The target is a nuclear transport factor 2 family protein from Streptomyces.

Target sequence: MTTATTARDVALAWLDARLAHDLDAVVGRATDDIVYDAPGIHLAGKDAFRKAEAMFLPMISGVTVISAFGDDTSALLMYSIDTAPVPGNTTGAHLTVTDGKISTLRVVYDQTPFAALRGGADQ

Starting nanobody, numbered sequentially along the chain: QVQLQESGGGLVQAGGSLRLSCAASGRTFSINLMGWFRQAPGKEREFVAAVILVRGKTYNADSVKGRFTISRDNAKNTVSLQMNSLKPEDTAVYYCAALRLLRGGPYFEGYWGQGTQVTVSS

Structure prediction before any mutation:
Amino acid sequence: MTTATTARDVALAWLDARLAHDLDAVVGRATDDIVYDAPGIHLAGKDAFRKAEAMFLPMISGVTVISAFGDDTSALLMYSIDTAPVPGNTTGAHLTVTDGKISTLRVVYDQTPFAALRGGADQ
Amino acid sequence: QVQLQESGGGLVQAGGSLRLSCAASGRTFSINLMGWFRQAPGKEREFVAAVILVRGKTYNADSVKGRFTISRDNAKNTVSLQMNSLKPEDTAVYYCAALRLLRGGPYFEGYWGQGTQVTVSS
């Protein structure tokens, strides 16, 4: 069958690496000039991406793919991600892929569960 | 700028107990969560336990549920991890973490201790 790896395949492998807490694999699936966008966060470059993922990965306890689509260059995922303080957070992600690696990653999700974490000890 | 000081690691026989402690100082007013992570040789760092500072709710990883208990002590900005029924697979460097929610994202900015070795012999 065809040997081409689709953007969908790249995106799903990226999620698998996240669930495995494999920071090197997560970052290795990104281009050097990756751009990551999420609500209120913009990261440019592989070093910034690694730093952010290093804090995030250990907190993940589960990932469930709801839907995944893509062609040769773009993927669109909807998945649920469990983290220690915020279980079951539904996340949408749009990815572009260049030469088998993620070049842009735009994530949207419900921020409401994170609001309960704010305010420090005096809240 | 948060500083974390860990204590309580060491060598213990399987089935034994240890209590780790972590004191946070500095600009702690924005810290949302404190907890413990661990890293065994050749493995990735993994979550162990955490407490949400504003509400006191705790979370444990499945691998330690029923054996480890995280608590805040009365003096605020200090968390402890009581580790009972220790197994050889609990052998790791244990890191205290203080986490602040980054604005607008699911990510935390983290402050880590230097780590304390826990070794469980069979």

All structures and binding effects here are computed rather than measured, and they may be mistaken.

## Mutant 1: L101F+G110S

By the model's reckoning, L101F+G110S binds more weakly than the starting design, our first reference. In the binder's CDR3, L101 rests against the target's helical residues F114 and R118, while G110 grazes target M55. The mutant cannot be placed reliably, so crowding by either larger side chain is only a guess.

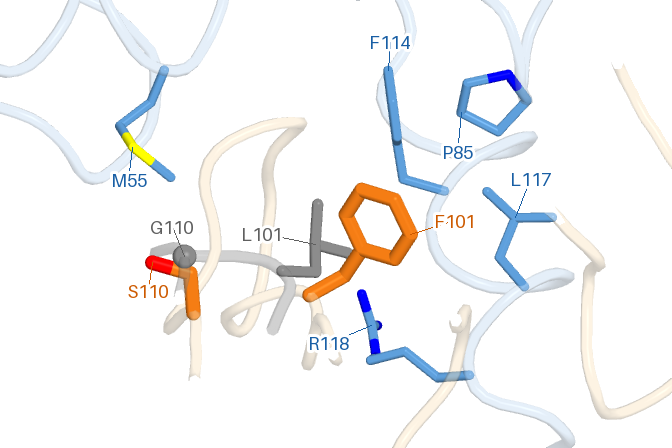
L101F+G110S near target M55, F114, L117 and R118, with old side chains gray, new ones orange and target residues blue. Here and below, any dashes link polar atoms that lie close in one sampled model; some don't hold up in repeat predictions, and the text doesn't count them.

## Mutant 2: R55Q+L101V

With R55Q+L101V in place, the binder is predicted to outbind the reference, and it takes over that role. V101 keeps target F114 and R118 and adds L117, so a short, branched side chain may sit better against this helix. Binder N32 gains target R118, though binder L33 loses target P85. In CDR2, Q55 only skims the target, as the arginine did. The two swaps' contributions can't be separated.

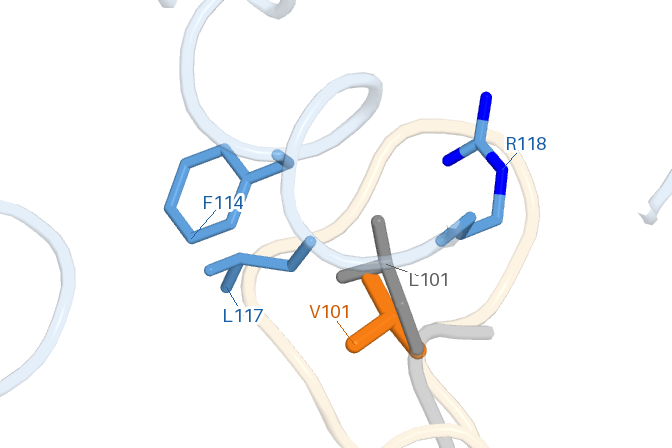
L101V beside target F114, L117 and R118.

## Mutant 3: L99V+Y107R

The prediction for L99V+Y107R is sharply reduced affinity. Binder L99 lies against target M55, while binder Y107 hydrogen-bonds to target R18 and E53 and nestles among Y36, A52 and F56. The mutant has no trustworthy pose, but a flexible, charged arginine is plausibly a poor substitute for a ring in such aromatic surroundings.

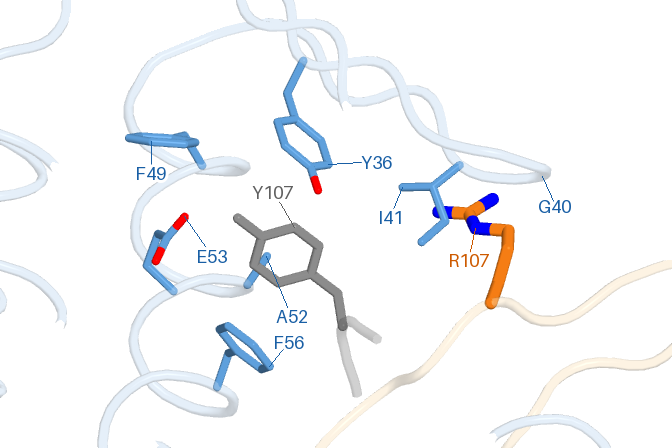
Y107R laid onto the earlier design's pose, near target Y36, A52, E53 and F56.

## Mutant 4: G104H+G105W

The likely effect of G104H+G105W is that binding gets much weaker. Both CDR3 glycines hydrogen-bond through their backbones to Y109, on a target strand. The model finds no convincing placement for the mutant. I suspect that two bulky rings obstruct a turn that needs to approach the strand closely.

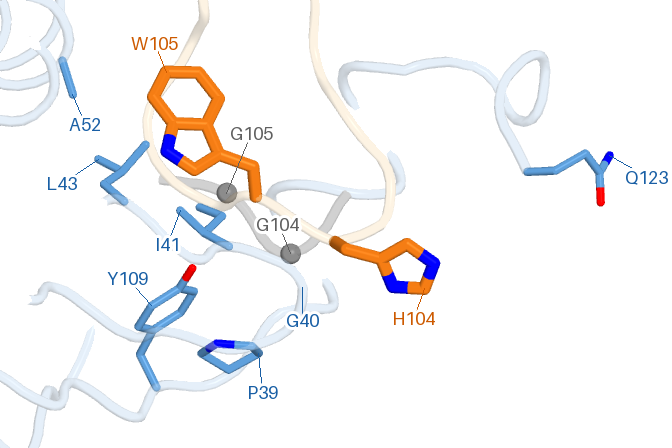
G104H+G105W laid onto the earlier design's pose, near target P39, G40, I41 and Y109.

## Mutant 5: I52T+V54R

Think of I52T+V54R as a predicted upgrade to binding, and our new reference. In CDR2, the smaller T52 loosens the isoleucine's contact with target L117, while R54 reaches A121 in the target's tail, where valine had no lasting partner. Binder R103 also picks up target D122. The extra reach toward the tail may help, though these peripheral changes explain the gain only weakly.

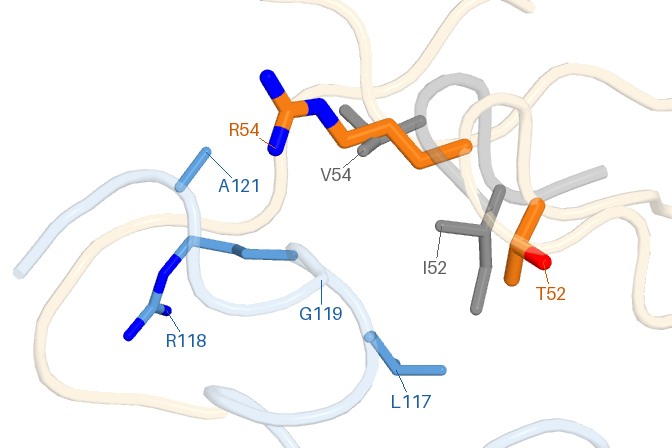
I52T+V54R beside target L117, R118, G119 and A121.

## Mutant 6: F108Y+E109D

For F108Y+E109D, the computed verdict is a greatly improved binder, which becomes the reference. Binder F108 lies against target F56, M59, F114 and L117. As tyrosine it keeps F56 but moves to A52 and Y36, hydrogen-bonding to the latter. Its neighbor Y107 settles against target M59 and hydrogen-bonds to T83, so the two CDR3 rings roughly trade places.

The added hydroxyl may favor this arrangement, in which each ring has both nonpolar contact and a polar partner. Binder position 109 makes no persistent contact either way, although it could influence the loop's shape.

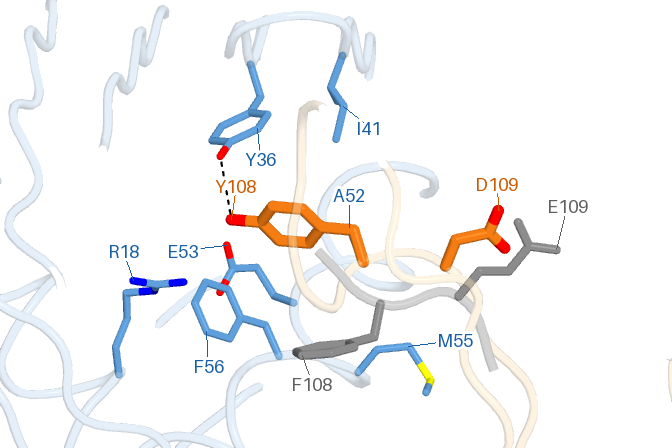
F108Y+E109D near target Y36, A52, M55 and F56.

## Mutant 7: S30G+V101L

The model rates S30G+V101L a far weaker binder than the reference. In CDR1, G30 loses the serine's contact with target Q123. L101 gains a backbone hydrogen bond to target R118 but gives up L117. Further along, binder Y107 leaves target M59 and T83 for its old site by R18 and Y36, which suggests that the new ring arrangement is easily upset.

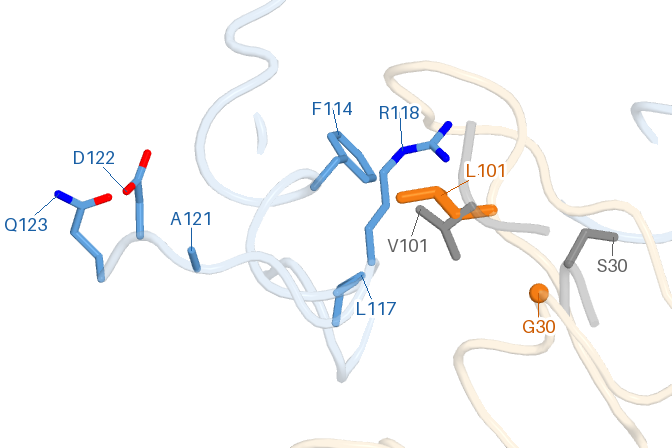
S30G+V101L near target F114, L117, R118 and Q123.

## Mutant 8: R54M+Y107G

With R54M+Y107G, the binder is expected to fall far short of the reference. M54 touches target G119, as R54 now does. Glycine at 107, however, abandons the ring's contacts with target F56, M59 and T83. Binder P106 also loses target Y109 and F114, and binder G104 loses its hydrogen bond to Y109. The tyrosine probably steadies the whole turn besides filling its own site.

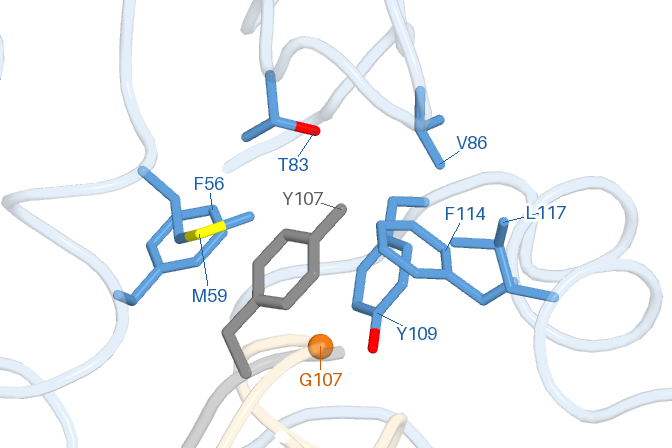
Y107G among target F56, M59, T83, Y109 and F114.

## Mutant 9: G104I+Y108V

G104I+Y108V is predicted to reduce affinity. Binder I104 keeps its backbone bond to target Y109 and adds contact with P39, G40 and Q111, but neighboring G105 loses its own bond to Y109. V108 touches target I41 and A52, lacking the length and hydroxyl to engage Y36 and F56 as tyrosine does. A new salt bridge from binder R103 to target D122 apparently cannot compensate.

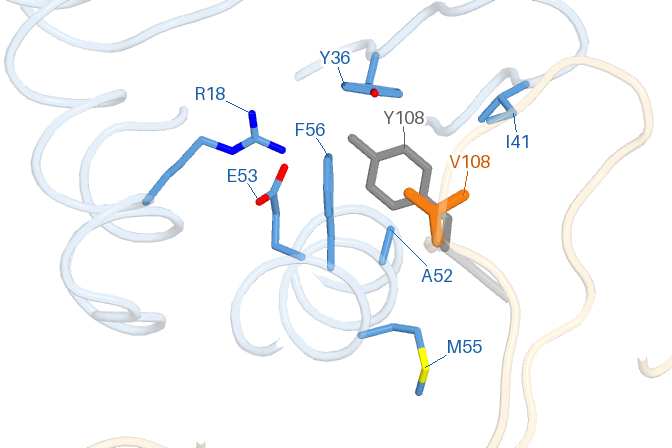
Y108V near target Y36, I41, A52 and F56.

## Mutant 10: R103E+Y107L

R103E+Y107L most likely weakens binding. Binder R103 sits near target R118, so glutamate removes a like-charge pairing, but it makes only glancing contacts. L107 moves away from target T83 to Y36, I41 and A52, while binder Y108 loses Y36 and A52. Leucine seems unable to hold the tyrosine's place, and any electrostatic benefit is hidden.

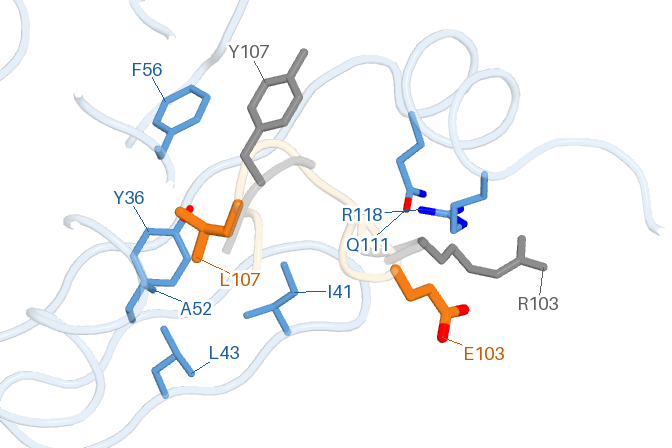
R103E+Y107L near target Y36, I41, A52, F56 and R118.

## Mutant 11: R54I+G104M

Count R54I+G104M as a downgrade in modelled binding. Binder I54 only brushes target G119, where arginine makes fuller contact. M104 preserves the backbone bond to target Y109 and adds P39, G40 and Q111, while binder L102 and R103 gain backbone bonds to target R118. These contacts don't explain the decline; losing glycine's conformational freedom or the arginine's reach could.

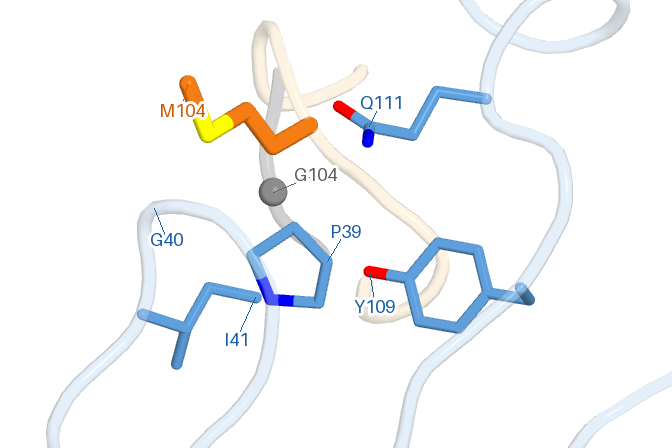
G104M beside target P39, G40, Y109 and Q111.

## Mutant 12: Y108R+G110V

The predicted verdict on Y108R+G110V is a severely impaired binder. Arginine replaces the ring that engages target Y36, A52 and F56, and valine adds bulk where binder G110 skims target M55. With no dependable pose, I can only suggest that a charge in that largely nonpolar site, a cramped loop, or both are responsible.

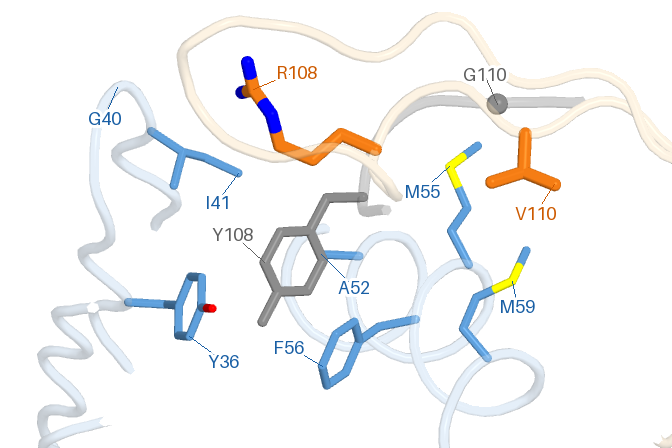
Y108R+G110V near target Y36, A52, M55 and F56.

## Mutant 13: R27K+G104L

As modelled, R27K+G104L is a weaker binder than the reference. Position 27 in CDR1 has no stable target contact with either side chain. Binder L104 reaches target P39 and Q111 and retains its backbone bond to Y109, but binder G105 loses its bond, as it does with isoleucine at 104. Every mutant enlarging 104 has fared worse, so glycine's compactness or flexibility probably matters more than added contact.

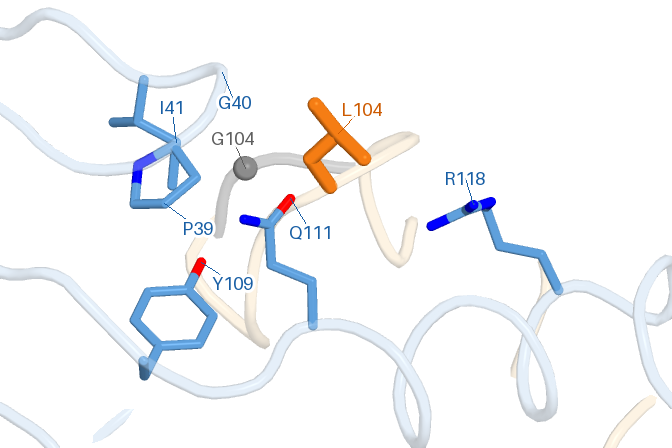
G104L beside target P39, G40, Y109 and Q111.

## Mutant 14: Y59I+Y107N

Carrying Y59I+Y107N, the binder is predicted to underperform the reference badly. In CDR2, I59 keeps target A84 and P85 but no longer reaches L117. N107 trades the tyrosine's site for contact with target I41, and binder Y108 loses its hydrogen bond to target Y36. Framework F47 also loses a backbone bond to target P58. A small polar group at 107 seems no replacement for the ring, though both swaps may cost something.

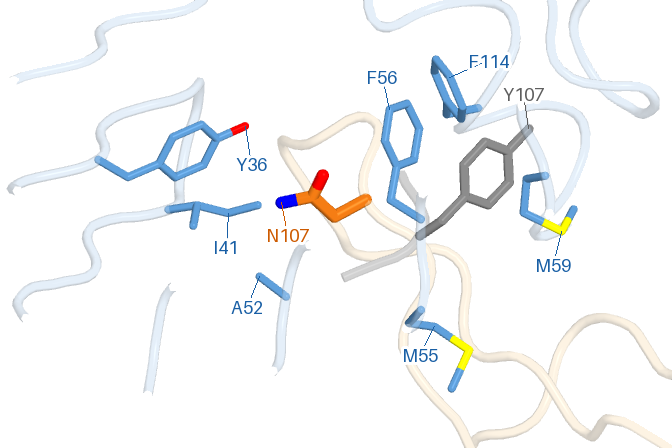
Y107N near target Y36, I41, F56, M59 and F114.

## Mutant 15: N32S+V101L

N32S+V101L comes out as strongly affinity-reducing in the calculation. In CDR1, S32 exchanges contact with target R118 for a hydrogen bond to the backbone of L117. L101 touches target F114 and L117 but loses R118. Once more, binder Y107 leaves target M59 and T83 for R18 and Y36. Seeing the same shift with two different partner swaps makes leucine at 101 the likely cause.

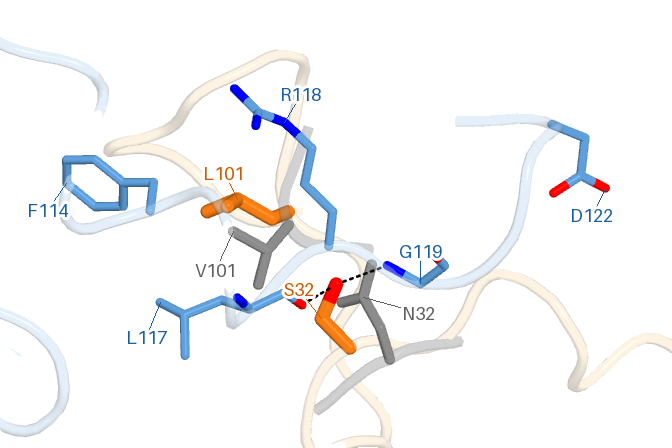
N32S+V101L beside target F114, L117 and R118.

## Mutant 16: V101I+R103F

The expected effect of V101I+R103F is that binding gets neither stronger nor weaker, so the reference stays. Binder I101 keeps all of valine's partners, target F114, L117 and R118. Isoleucine shares valine's branching next to the backbone, which leucine lacks, and that shape may be what suits this spot. F103 removes the like charge near target R118 but touches the target only lightly.

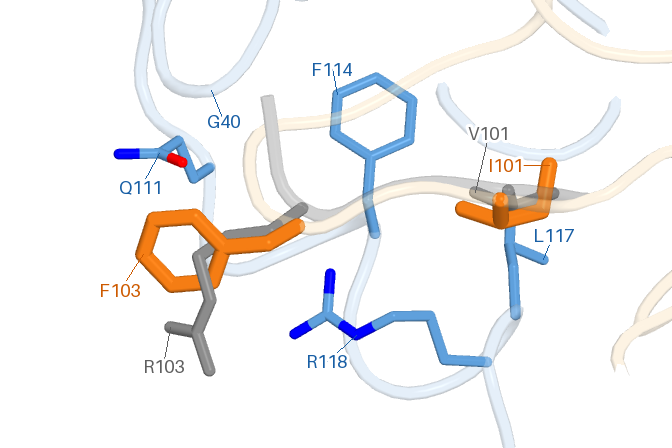
V101I+R103F near target G40, Q111, F114, L117 and R118.

## Mutant 17: L102F+Y107D

Read L102F+Y107D as a major downgrade to predicted binding. Binder position 102 just grazes target R118 with either side chain. D107 holds no lasting target contact, and binder Y108 loses target Y36 and A52. A short, charged carboxylate presumably cannot occupy the site lined by target F56, M59 and F114, and the neighboring ring suffers with it.

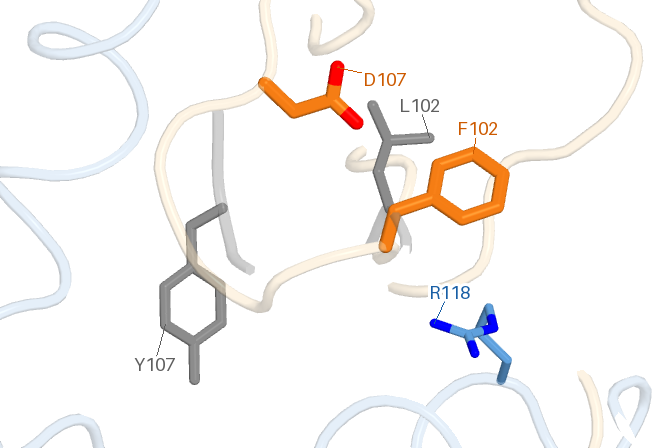
L102F+Y107D with the old binder laid onto the new pose, showing target R118.

## Mutant 18: A98L+L99V

For A98L+L99V, the model's verdict is an equivalent binder, and the reference is kept. At the base of CDR3, L98 skims target M55 as alanine does, and V99 preserves leucine's contact with it. Binder Y108 additionally touches target L43. Tolerance of L99V here hints that Y107R drove the loss in mutant 3, although the background differs.

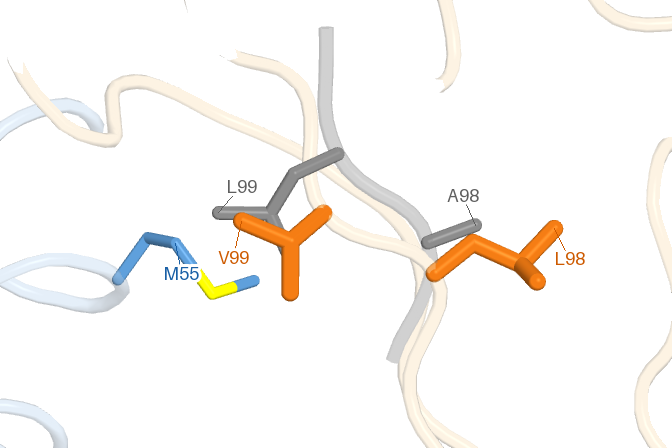
A98L+L99V beside target M55.

## What the target wants

The best design is mutant 6, which carries I52T+V54R+R55Q+L101V+F108Y+E109D and is predicted to bind far better than the start.

Final sequence: QVQLQESGGGLVQAGGSLRLSCAASGRTFSINLMGWFRQAPGKEREFVAAVTLRQGKTYNADSVKGRFTISRDNAKNTVSLQMNSLKPEDTAVYYCAALRVLRGGPYYDGYWGQGTQVTVSS

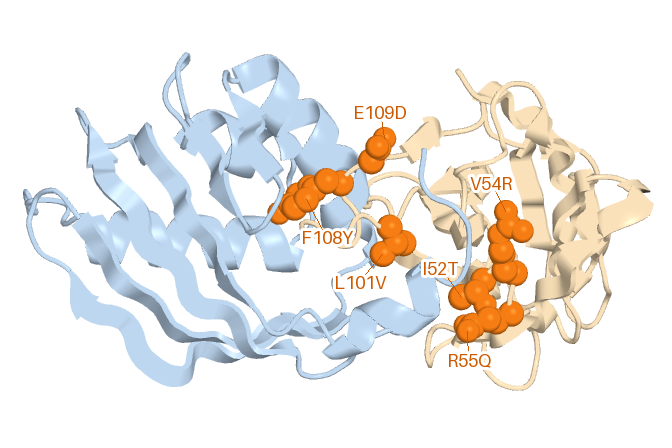
The final complex, with the target pale blue, the binder pale orange and side chains that differ from the start as orange spheres.

The predictions favor a CDR3 with two adjacent tyrosines. Binder Y107 lies among target F56, M59 and F114 and hydrogen-bonds to T83, while binder Y108 covers target A52 and F56 and hydrogen-bonds to Y36. Just before them, the models prefer glycines at 104 and 105, whose backbones bond to target Y109, followed by P106 against the target's aromatic rings. At binder 101 they favor valine or isoleucine against target F114, L117 and R118.

Around this core, framework F37, R45, F47 and W112 cover the target's helix from M55 to M59, and CDR2 Y59 meets target A84, P85 and L117. The framework contacts were never varied, so their importance is inferred from the structure alone. Binder positions 98, 99 and 103 appear more forgiving.

Since every swap came paired with another, single-position rules remain inferences. The predictions argue against small, aliphatic or charged replacements for the CDR3 tyrosines, leucine or phenylalanine at 101, and bulk in the glycine turn, and they give reason for caution about enlarging binder G110. Extra contacts at the rim appear to be worth less than keeping the two rings and their turn in place.